User: The target is a bacterial HPt domain-containing protein, possibly just one domain of it, with this sequence: MPTPDTTSPDRITVSIDRDLEDIVPIFLANRGKDVRTLRESLERKDFETIRMLGHRMKGDGGGYGFHTVSEIGGALELAAGRHDSPAIERLTHQLEDFLARVSVVYR

The starting design is a minibinder of 63 residues: MNPELLEEAQGFVDEVKESEKALKKIYKYMDKVLKSPKSSPDEKLVARYAMPFVEIELAKFNN

The two are predicted to dock like this:
């Protein structure tokens, strides 16, 4: 049971180009939609949708500077290719946790 | 033409296509990427592919 203490919640700080300041909230919101799509697709055993989303997150995460998103995306692509439902479920939770904890600073 | 980078460019634009403001911001950012000596060849190619898609989507907001 987490309770407040003398420290802030654990955050994951990501440094992003200031020119993307207005775009990053959209990017992150879309990853939240991806969490839902991943769960729905896994329920349907639609591994091709999961593979495609993983592939796009791998590239877009790297392009925007969200390397954790890129790593999760690559792992999702591979897990989908082998129909590894437990791995997809775990990776989807990791994405959700990252989104809950991310804190963006602009340079 | 690199099909995977073209797909990435389409994805960038698709994520923001419902917002005229965001489309304008992405266009400006992609132009900066093209002109920057710090950008990798792949980043420049994605930007080069993305700018026409942005223009198509922006045209939908003009009457």
């Amino acid at each position: 049971m987490p309770t407040p203490d003398t420290t802030s919640p654990d955050r994951i700080t990501v440094s992003i180009d200031r020119d993307l300041e207005d775009i990053v909230p959209i990017f992150l919101a879309n990853r939240g939609k991806d969490v839902r799509t991943l769960r729905e697709s896994l329920e349907r055993k639609d591994f091709e949708t999961i593979r495609m989303l993983g592939h796009r997150m791998k590239g877009d995460g790297g392009g925007y500077g969200f390397h954790t998103v890129s790593e999760i995306g690559g792992a999702l692509e591979l897990a989908a290719g082998r129909h590894d439902s437990p791995a997809i479920e775990r990776l989807t939770h990791q994405l959700e946790d990252f989104l809950a904890r991310v804190s963006v600073v602009y340079r | 033409m690199n099909p995977e980078l073209l797909e990435e460019a389409q994805g960038f634009v698709d994520e923001v296509k419902e917002s005229e403001k965001a489309l304008k911001k992405i266009y400006k950012y992609m132009d900066k990427v093209l002109k920057s000596p710090k950008s990798s060849p792949d980043e420049k190619l994605v930007a080069r592919y993305a700018m026409p898609f942005v223009e198509i989507e922006l045209a939908k907001f003009n009457n």

What is the site like?

Advisor: On the target, an acidic stretch containing D17, D19 and D22 adjoins hydrophobic L20, I23 and I26. The site continues across target N30 and R31 to G59, D60, G63 and Y64. The binder's second helix lies along the acidic stretch, while its first faces the N30 and Y64 side. All structures and binding effects here, however plausible, are computed rather than measured.

User: Does changing the binder's E to N at position 8 leave binding better or worse?

Advisor: Worse than the start, by prediction. E8, in the first helix, only grazes target G59, yet with N8 the binder cannot be placed reliably. That slight contact doesn't explain the loss, though asparagine's poor fit to helices may contribute.

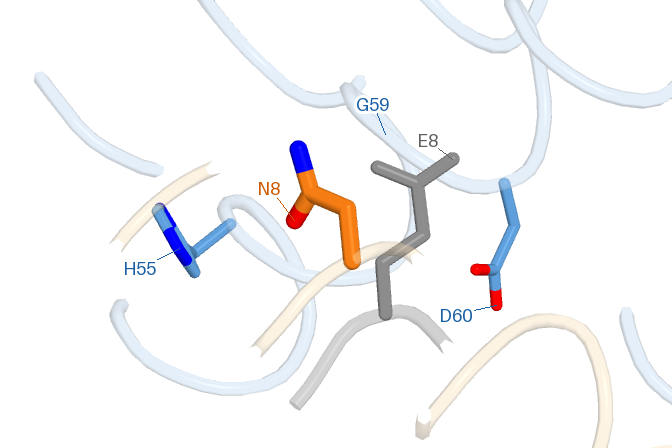
E to N at position 8, with the old side chain gray, the new one orange, and target H55, G59 and D60 blue. Each close-up shows one of several predicted models, with close polar atoms joined by dashes; only those that persist from model to model count as bonds in the text.

User: Evaluate E to D at position 8 together with Y to F at position 29.

Advisor: This design probably underperforms the start, and its modelled placement is uncertain. D8 shortens the side chain beside target G59, while F29 removes the hydroxyl from a second-helix ring that rests against target D17, D19 and L20. Either change could be responsible.

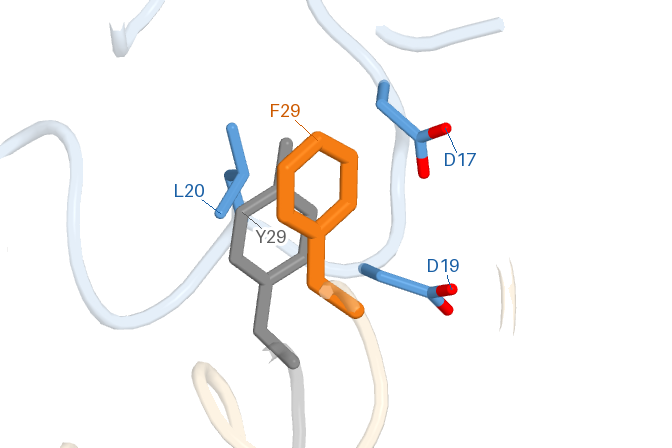
Y to F at position 29, with target D17, D19 and L20.

User: Is the design with I to L at position 26 a stronger binder?

Advisor: Yes, it is predicted to be far stronger, and it becomes the best design so far. Both side chains reach from the second helix to target I23. Nearby, binder K21 gains packing and a salt bridge with target D22, and binder K25 gains a bridge to target E21. Leucine branches farther from the backbone, which may let the helix settle better against the acidic stretch. L26 carries forward.

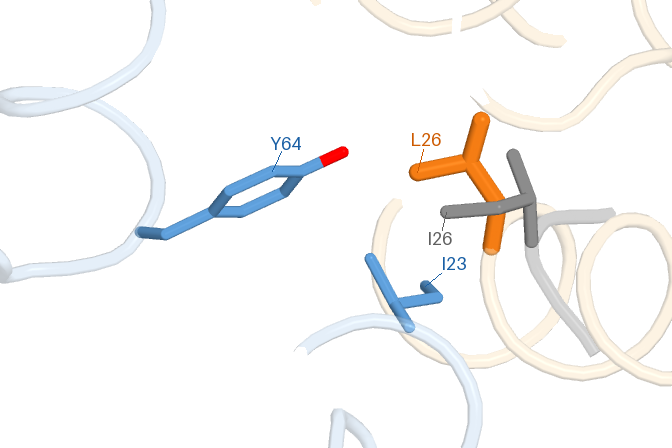
I to L at position 26, with target I23 and Y64.

User: Does A to N at position 22 improve or worsen binding?

Advisor: It greatly worsens predicted binding. A22, in the second helix, lightly brushes target D22, I23 and I26. N22 presses against target I23, but binder F12, E15 and V16 lose their packing with target D60, N30 and I26, respectively. A larger, polar residue beside this hydrophobic patch may push the first helix out of position.

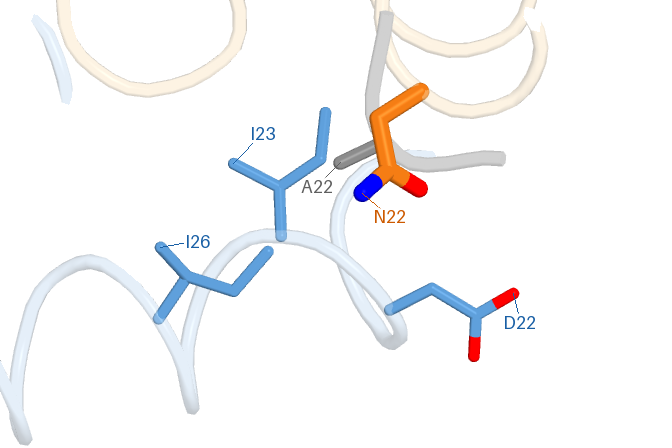
A to N at position 22, with target D22, I23 and I26.

User: Would G to N at position 11 hurt the binder's grip?

Advisor: No, binding is expected to hold steady. G11, in the first helix, has no consistent partner, while N11 lies against target R56. The added contact brings no evident benefit, so G11 stays.

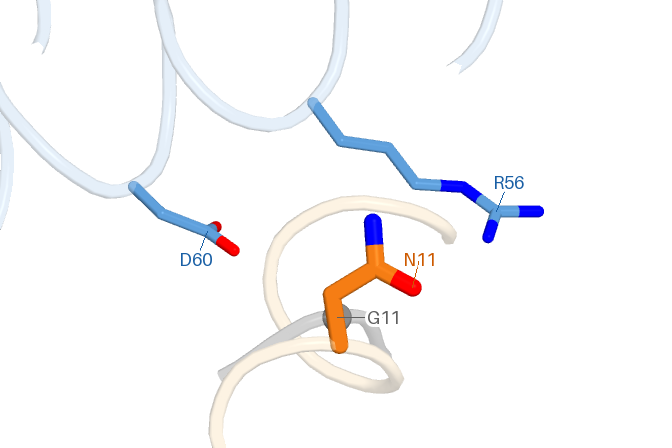
G to N at position 11, with target R56 and D60.

User: What's the effect of E to L at position 7 with E to M at position 8?

Advisor: Strongly negative in the prediction. Binder E7 has no steady contact, whereas L7 meets target H55, and M8 sits against target G59 as E8 does. Elsewhere, binder F12 and K21 lose packing with target D60 and D22, and binder K25 loses its bridge to target E21. The hydrophobic pair may shift the binder, but neither change can be singled out.

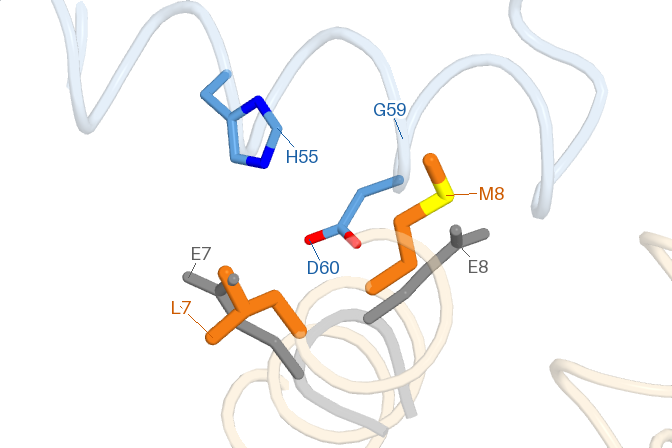
E to L at position 7 and E to M at position 8, with target H55, G59 and D60.

User: Tell me whether E to Y at position 8 makes binding better or worse.

Advisor: Neither; computed binding looks about equal. Y8 keeps the contact with target G59 and adds target H55, while binder K25 slips off target I23. A negative charge therefore seems unnecessary here, but the ring offers no net gain, and E8 remains.

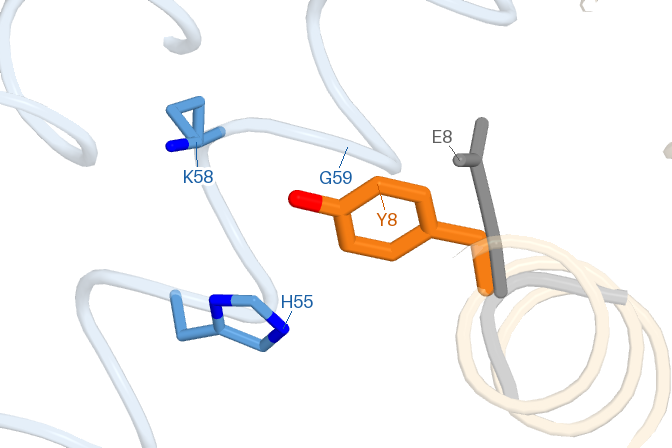
E to Y at position 8, with target H55, K58 and G59.

User: How does K to S at position 28 compare with the best design so far?

Advisor: It is predicted to underperform. K28, in the second helix, lies along target D19 and forms a salt bridge with it. Serine appears too short to reach, giving up both the packing and the charge pairing.

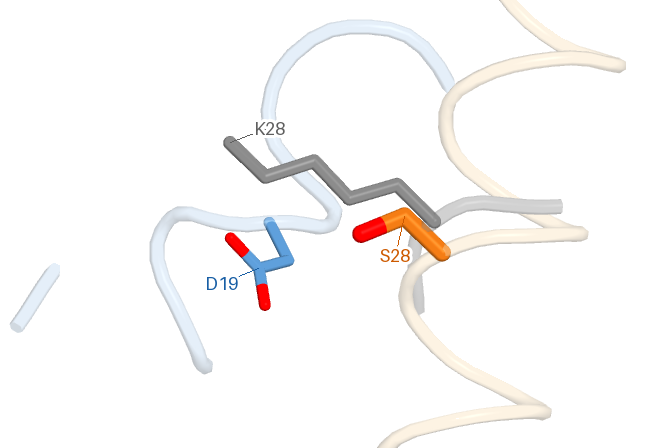
K to S at position 28, with target D19.

User: Does V to A at position 16 with K to Q at position 32 give a stronger binder?

Advisor: No, the prediction is much weaker, with no dependable bound arrangement. Binder V16 covers target I23 and I26 from the first helix, and K32 bridges to target D17 and D19 from the second. Alanine offers less hydrophobic surface and glutamine has no charge, so both changes could plausibly contribute.

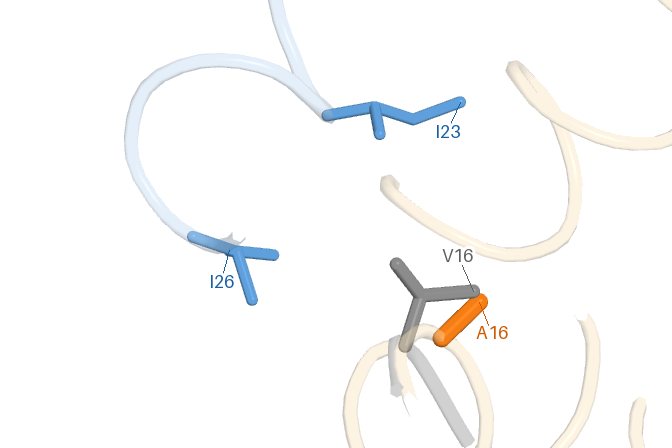
V to A at position 16, overlaid on the earlier design's pose, with target I23 and I26.

User: Can you tell me whether G to D at position 11 with E to D at position 15 improves or worsens binding?

Advisor: It worsens modelled binding. Binder E15, in the first helix, rests on target F27 and N30, hydrogen bonds to N30 and bridges to R31. D15 retains those polar partners and adds a bridge to target R56, but loses the packing. D11 also engages R56, through packing and a backbone hydrogen bond that G11 lacks, while binder K25 loses its bridge to target E21. Both aspartates sit near target D60, as E15 does, so extra repulsion and lost packing may outweigh the new bonds.

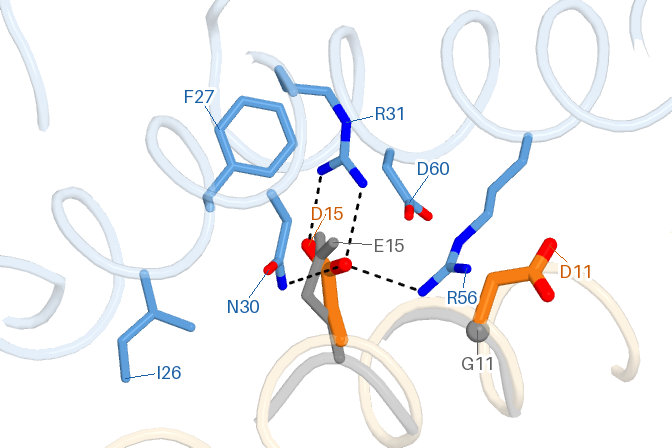
G to D at position 11 and E to D at position 15, with target F27, N30, R31, R56 and D60.

User: Would K to I at position 25 with K to H at position 28 hurt the grip?

Advisor: Yes, it is expected to weaken binding. In the second helix, I25 keeps K25's packing against target D22 and I23 but loses its bridges to target E21 and D22. H28 gives up K28's hold on target D19. Binder F12 and E15 gain backbone hydrogen bonds, while E15 and K21 lose packing. The lost D19 contact resembles the S28 design, though the two changes aren't separated here.

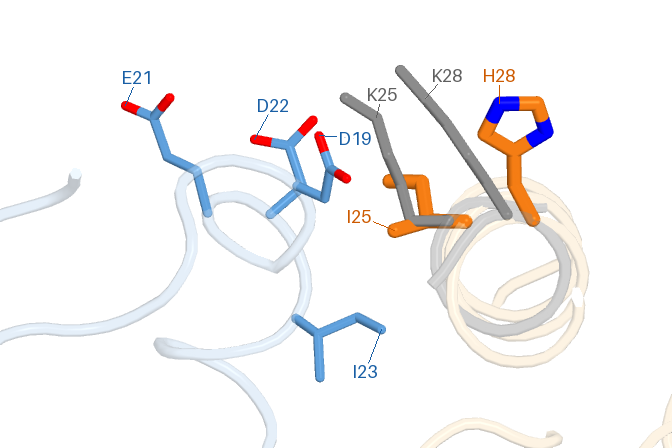
K to I at position 25 and K to H at position 28, with target D19, E21, D22 and I23.

User: What's the effect of K to R at position 21?

Advisor: Neutral, as modelled. Either side chain lies against target D22 and forms a salt bridge with it, suggesting that both long, positive residues suit this second-helix position. K21 stays.

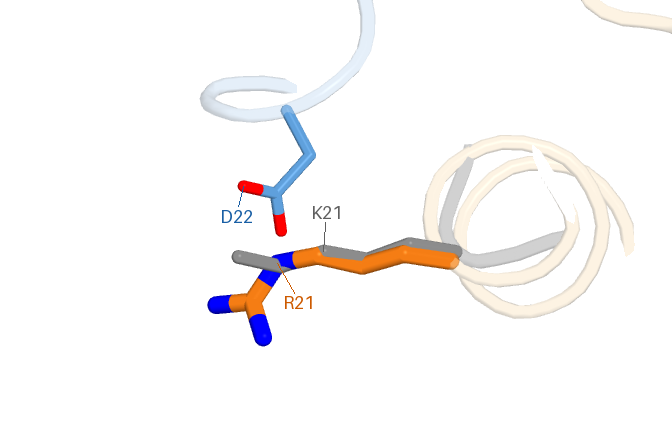
K to R at position 21, with target D22.

User: Is binding better or worse with K to H at position 21 and K to N at position 32?

Advisor: Worse, by prediction. H21 replaces packing and a salt bridge at target D22 with a hydrogen bond. N32 trades bridges to target D17 and D19 for a hydrogen bond to D19. Other contacts shift both ways: binder E7 gains target H55, for instance, while binder F12 loses target D60. Removing positive charge opposite the acidic stretch is a likely cost.

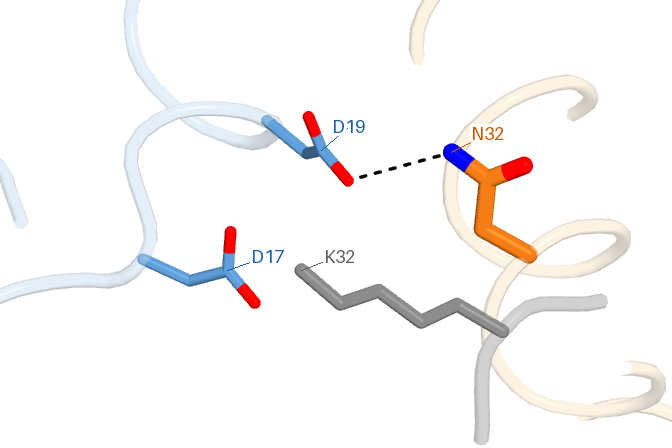
K to N at position 32, with target D17 and D19.

User: Evaluate K to S at position 25.

Advisor: It is predicted to outperform the best design so far by a wide margin, so S25 carries forward with L26. K25 bridges to target E21 and D22 and lies against D22 and I23. S25 gives up the bridges, hydrogen bonds to target D22 and still touches I23. The contacts alone don't explain so large a gain; a small polar residue may fit more comfortably, without the cost of immobilizing a flexible lysine.

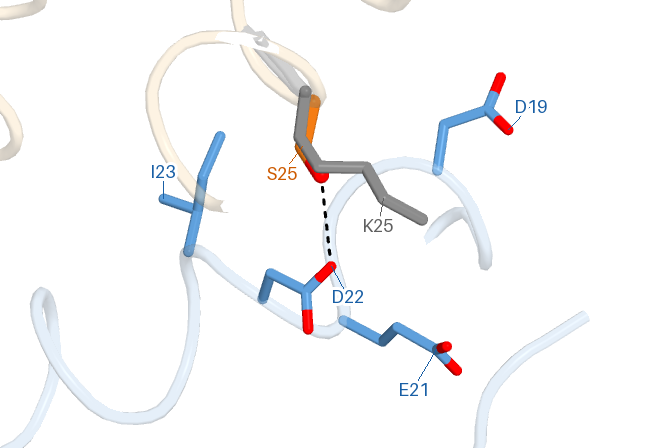
K to S at position 25, with target D19, E21, D22 and I23.

User: Does K to N at position 32 alone make that design stronger?

Advisor: No, its computed binding is far weaker. The salt bridges to target D17 and D19 again give way to a hydrogen bond with D19. This time the change is isolated, which suggests that lysine's charge and reach matter here.

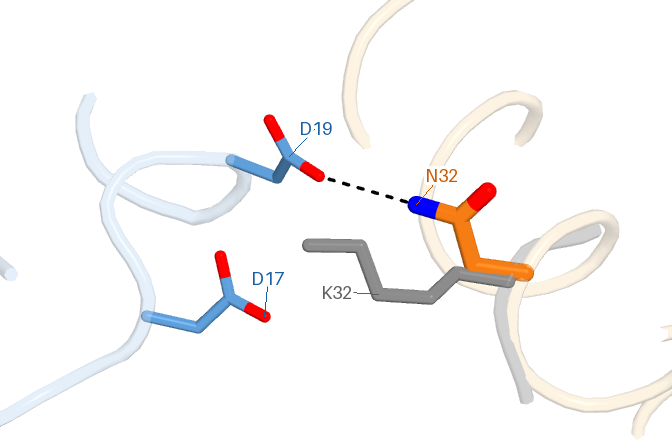
K to N at position 32, with target D17 and D19.

User: Does K to I at position 28 improve or worsen binding?

Advisor: Neither; the prediction looks neutral, and K28 stays. I28 loses the salt bridge to target D19 but still leans against that residue. Since serine loses both and fares worse, packing seems to count for more than charge at this position.

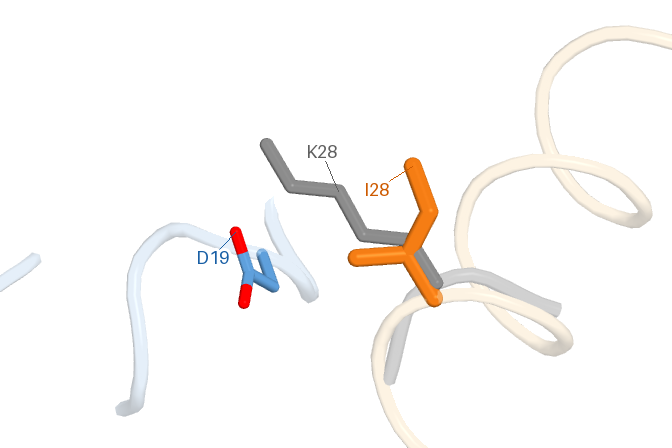
K to I at position 28, with target D19.

User: Would E to R at position 15 hurt the binder's grip?

Advisor: Yes, predicted binding drops sharply. Binder E15 touches and hydrogen bonds to target N30 and pairs with target R31, despite lying near negative D60. With R15, no reliable complex emerges. A bulky positive side chain facing target R31 probably turns attraction into repulsion.

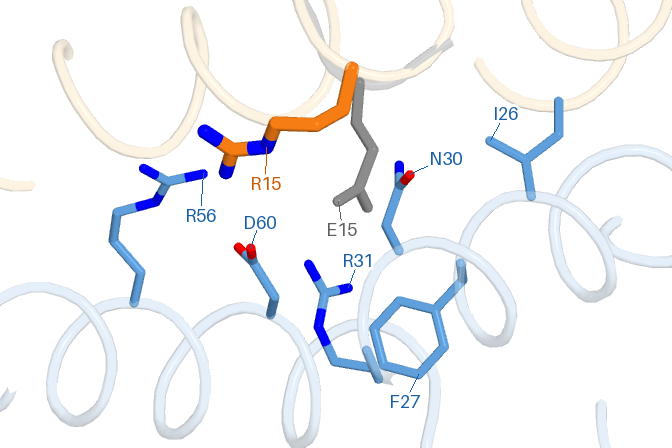
E to R at position 15, overlaid on the earlier design's pose, with target N30, R31, R56 and D60.

User: What's the effect of E to Q at position 15?

Advisor: Strongly negative, as computed. Q15 hydrogen bonds to target R31 and D60, but lacks E15's salt bridge to R31 and its contacts with target N30. Glutamine is nearly the same size as glutamate, so the charge seems worth keeping even with target D60 close by.

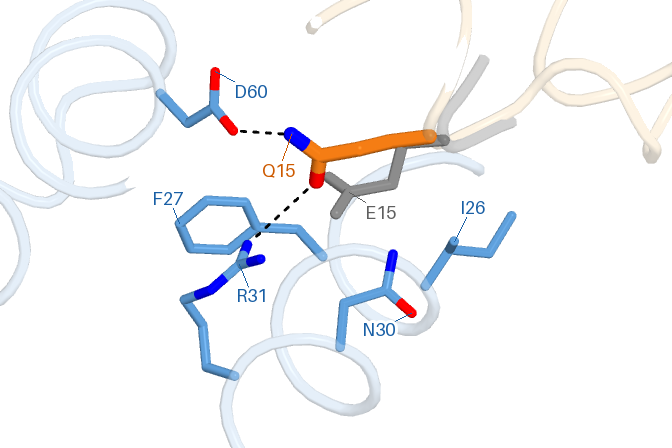
E to Q at position 15, with target N30, R31 and D60.

User: Tell me whether F to L at position 12 with L to D at position 34 leaves binding better or worse.

Advisor: Better, by prediction, and both changes are kept. F12, in the first helix, rests against target D60 and Y64. L12 keeps those contacts, adds target G63 and makes a backbone hydrogen bond with Y64. Neither residue at position 34, in the second helix, steadily touches the target. Binder E7 gains a hydrogen bond to target H55, and binder E15 gains packing with target F27 and Y64. Meanwhile, binder S25 leaves target I23, and binder Y29 loses a hydrogen bond to the backbone of target G63. The smaller leucine may seat the first helix better, but D34 could contribute indirectly.

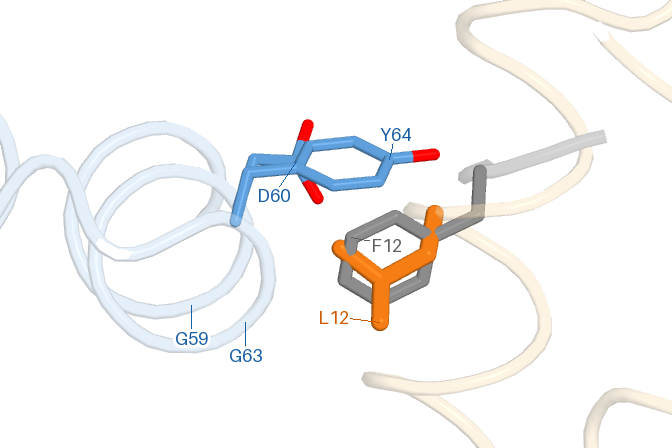
F to L at position 12, with target G59, D60, G63 and Y64.

User: Which design is best overall?

Advisor: The one combining I to L at position 26, K to S at position 25, F to L at position 12 and L to D at position 34. It is predicted to bind far better than the start, and its interface is modelled with confidence.

Its sequence is: MNPELLEEAQGLVDEVKESEKALKSLYKYMDKVDKSPKSSPDEKLVARYAMPFVEIELAKFNN

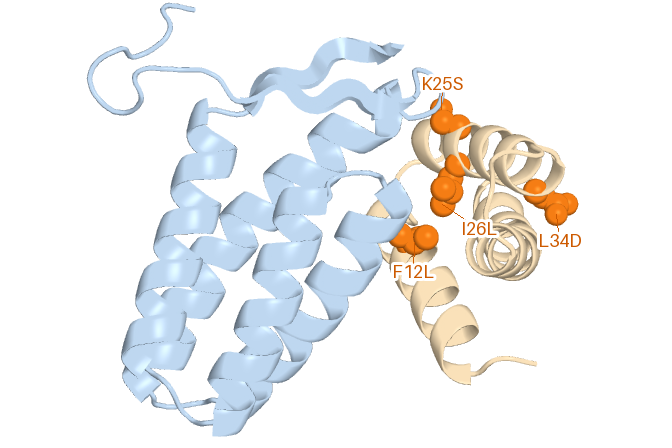
The whole final complex, with the target pale blue, the binder pale orange and side chains that differ from the start as orange spheres.

User: What does this target want from a binder?

Advisor: Along the target's acidic stretch, the predictions favor positive charge in particular places: binder K32 reaching target D17 and D19, and K or R at position 21 facing target D22. Position 28 appears to need enough side chain to lie against target D19, as K or I does, while position 25 prefers serine to lysine. Binder Y29 covers target D17, D19 and L20, though its role is never isolated.

Around target I23, they favor binder L26 over isoleucine and a small A22, with V16 retained against target I23 and I26. In the first helix, they favor glutamate at position 15, pairing with target N30 and R31, and leucine at position 12 against target G63 and Y64, the latter assessed only alongside D34. Position 8 accepts E or Y.

The predictions argue against neutralizing or reversing the charge at position 15, placing asparagine at positions 8, 22 or 32, or shrinking position 28 to serine. Reaching for target H55 or R56 from positions 8 or 11 brings no predicted benefit by itself.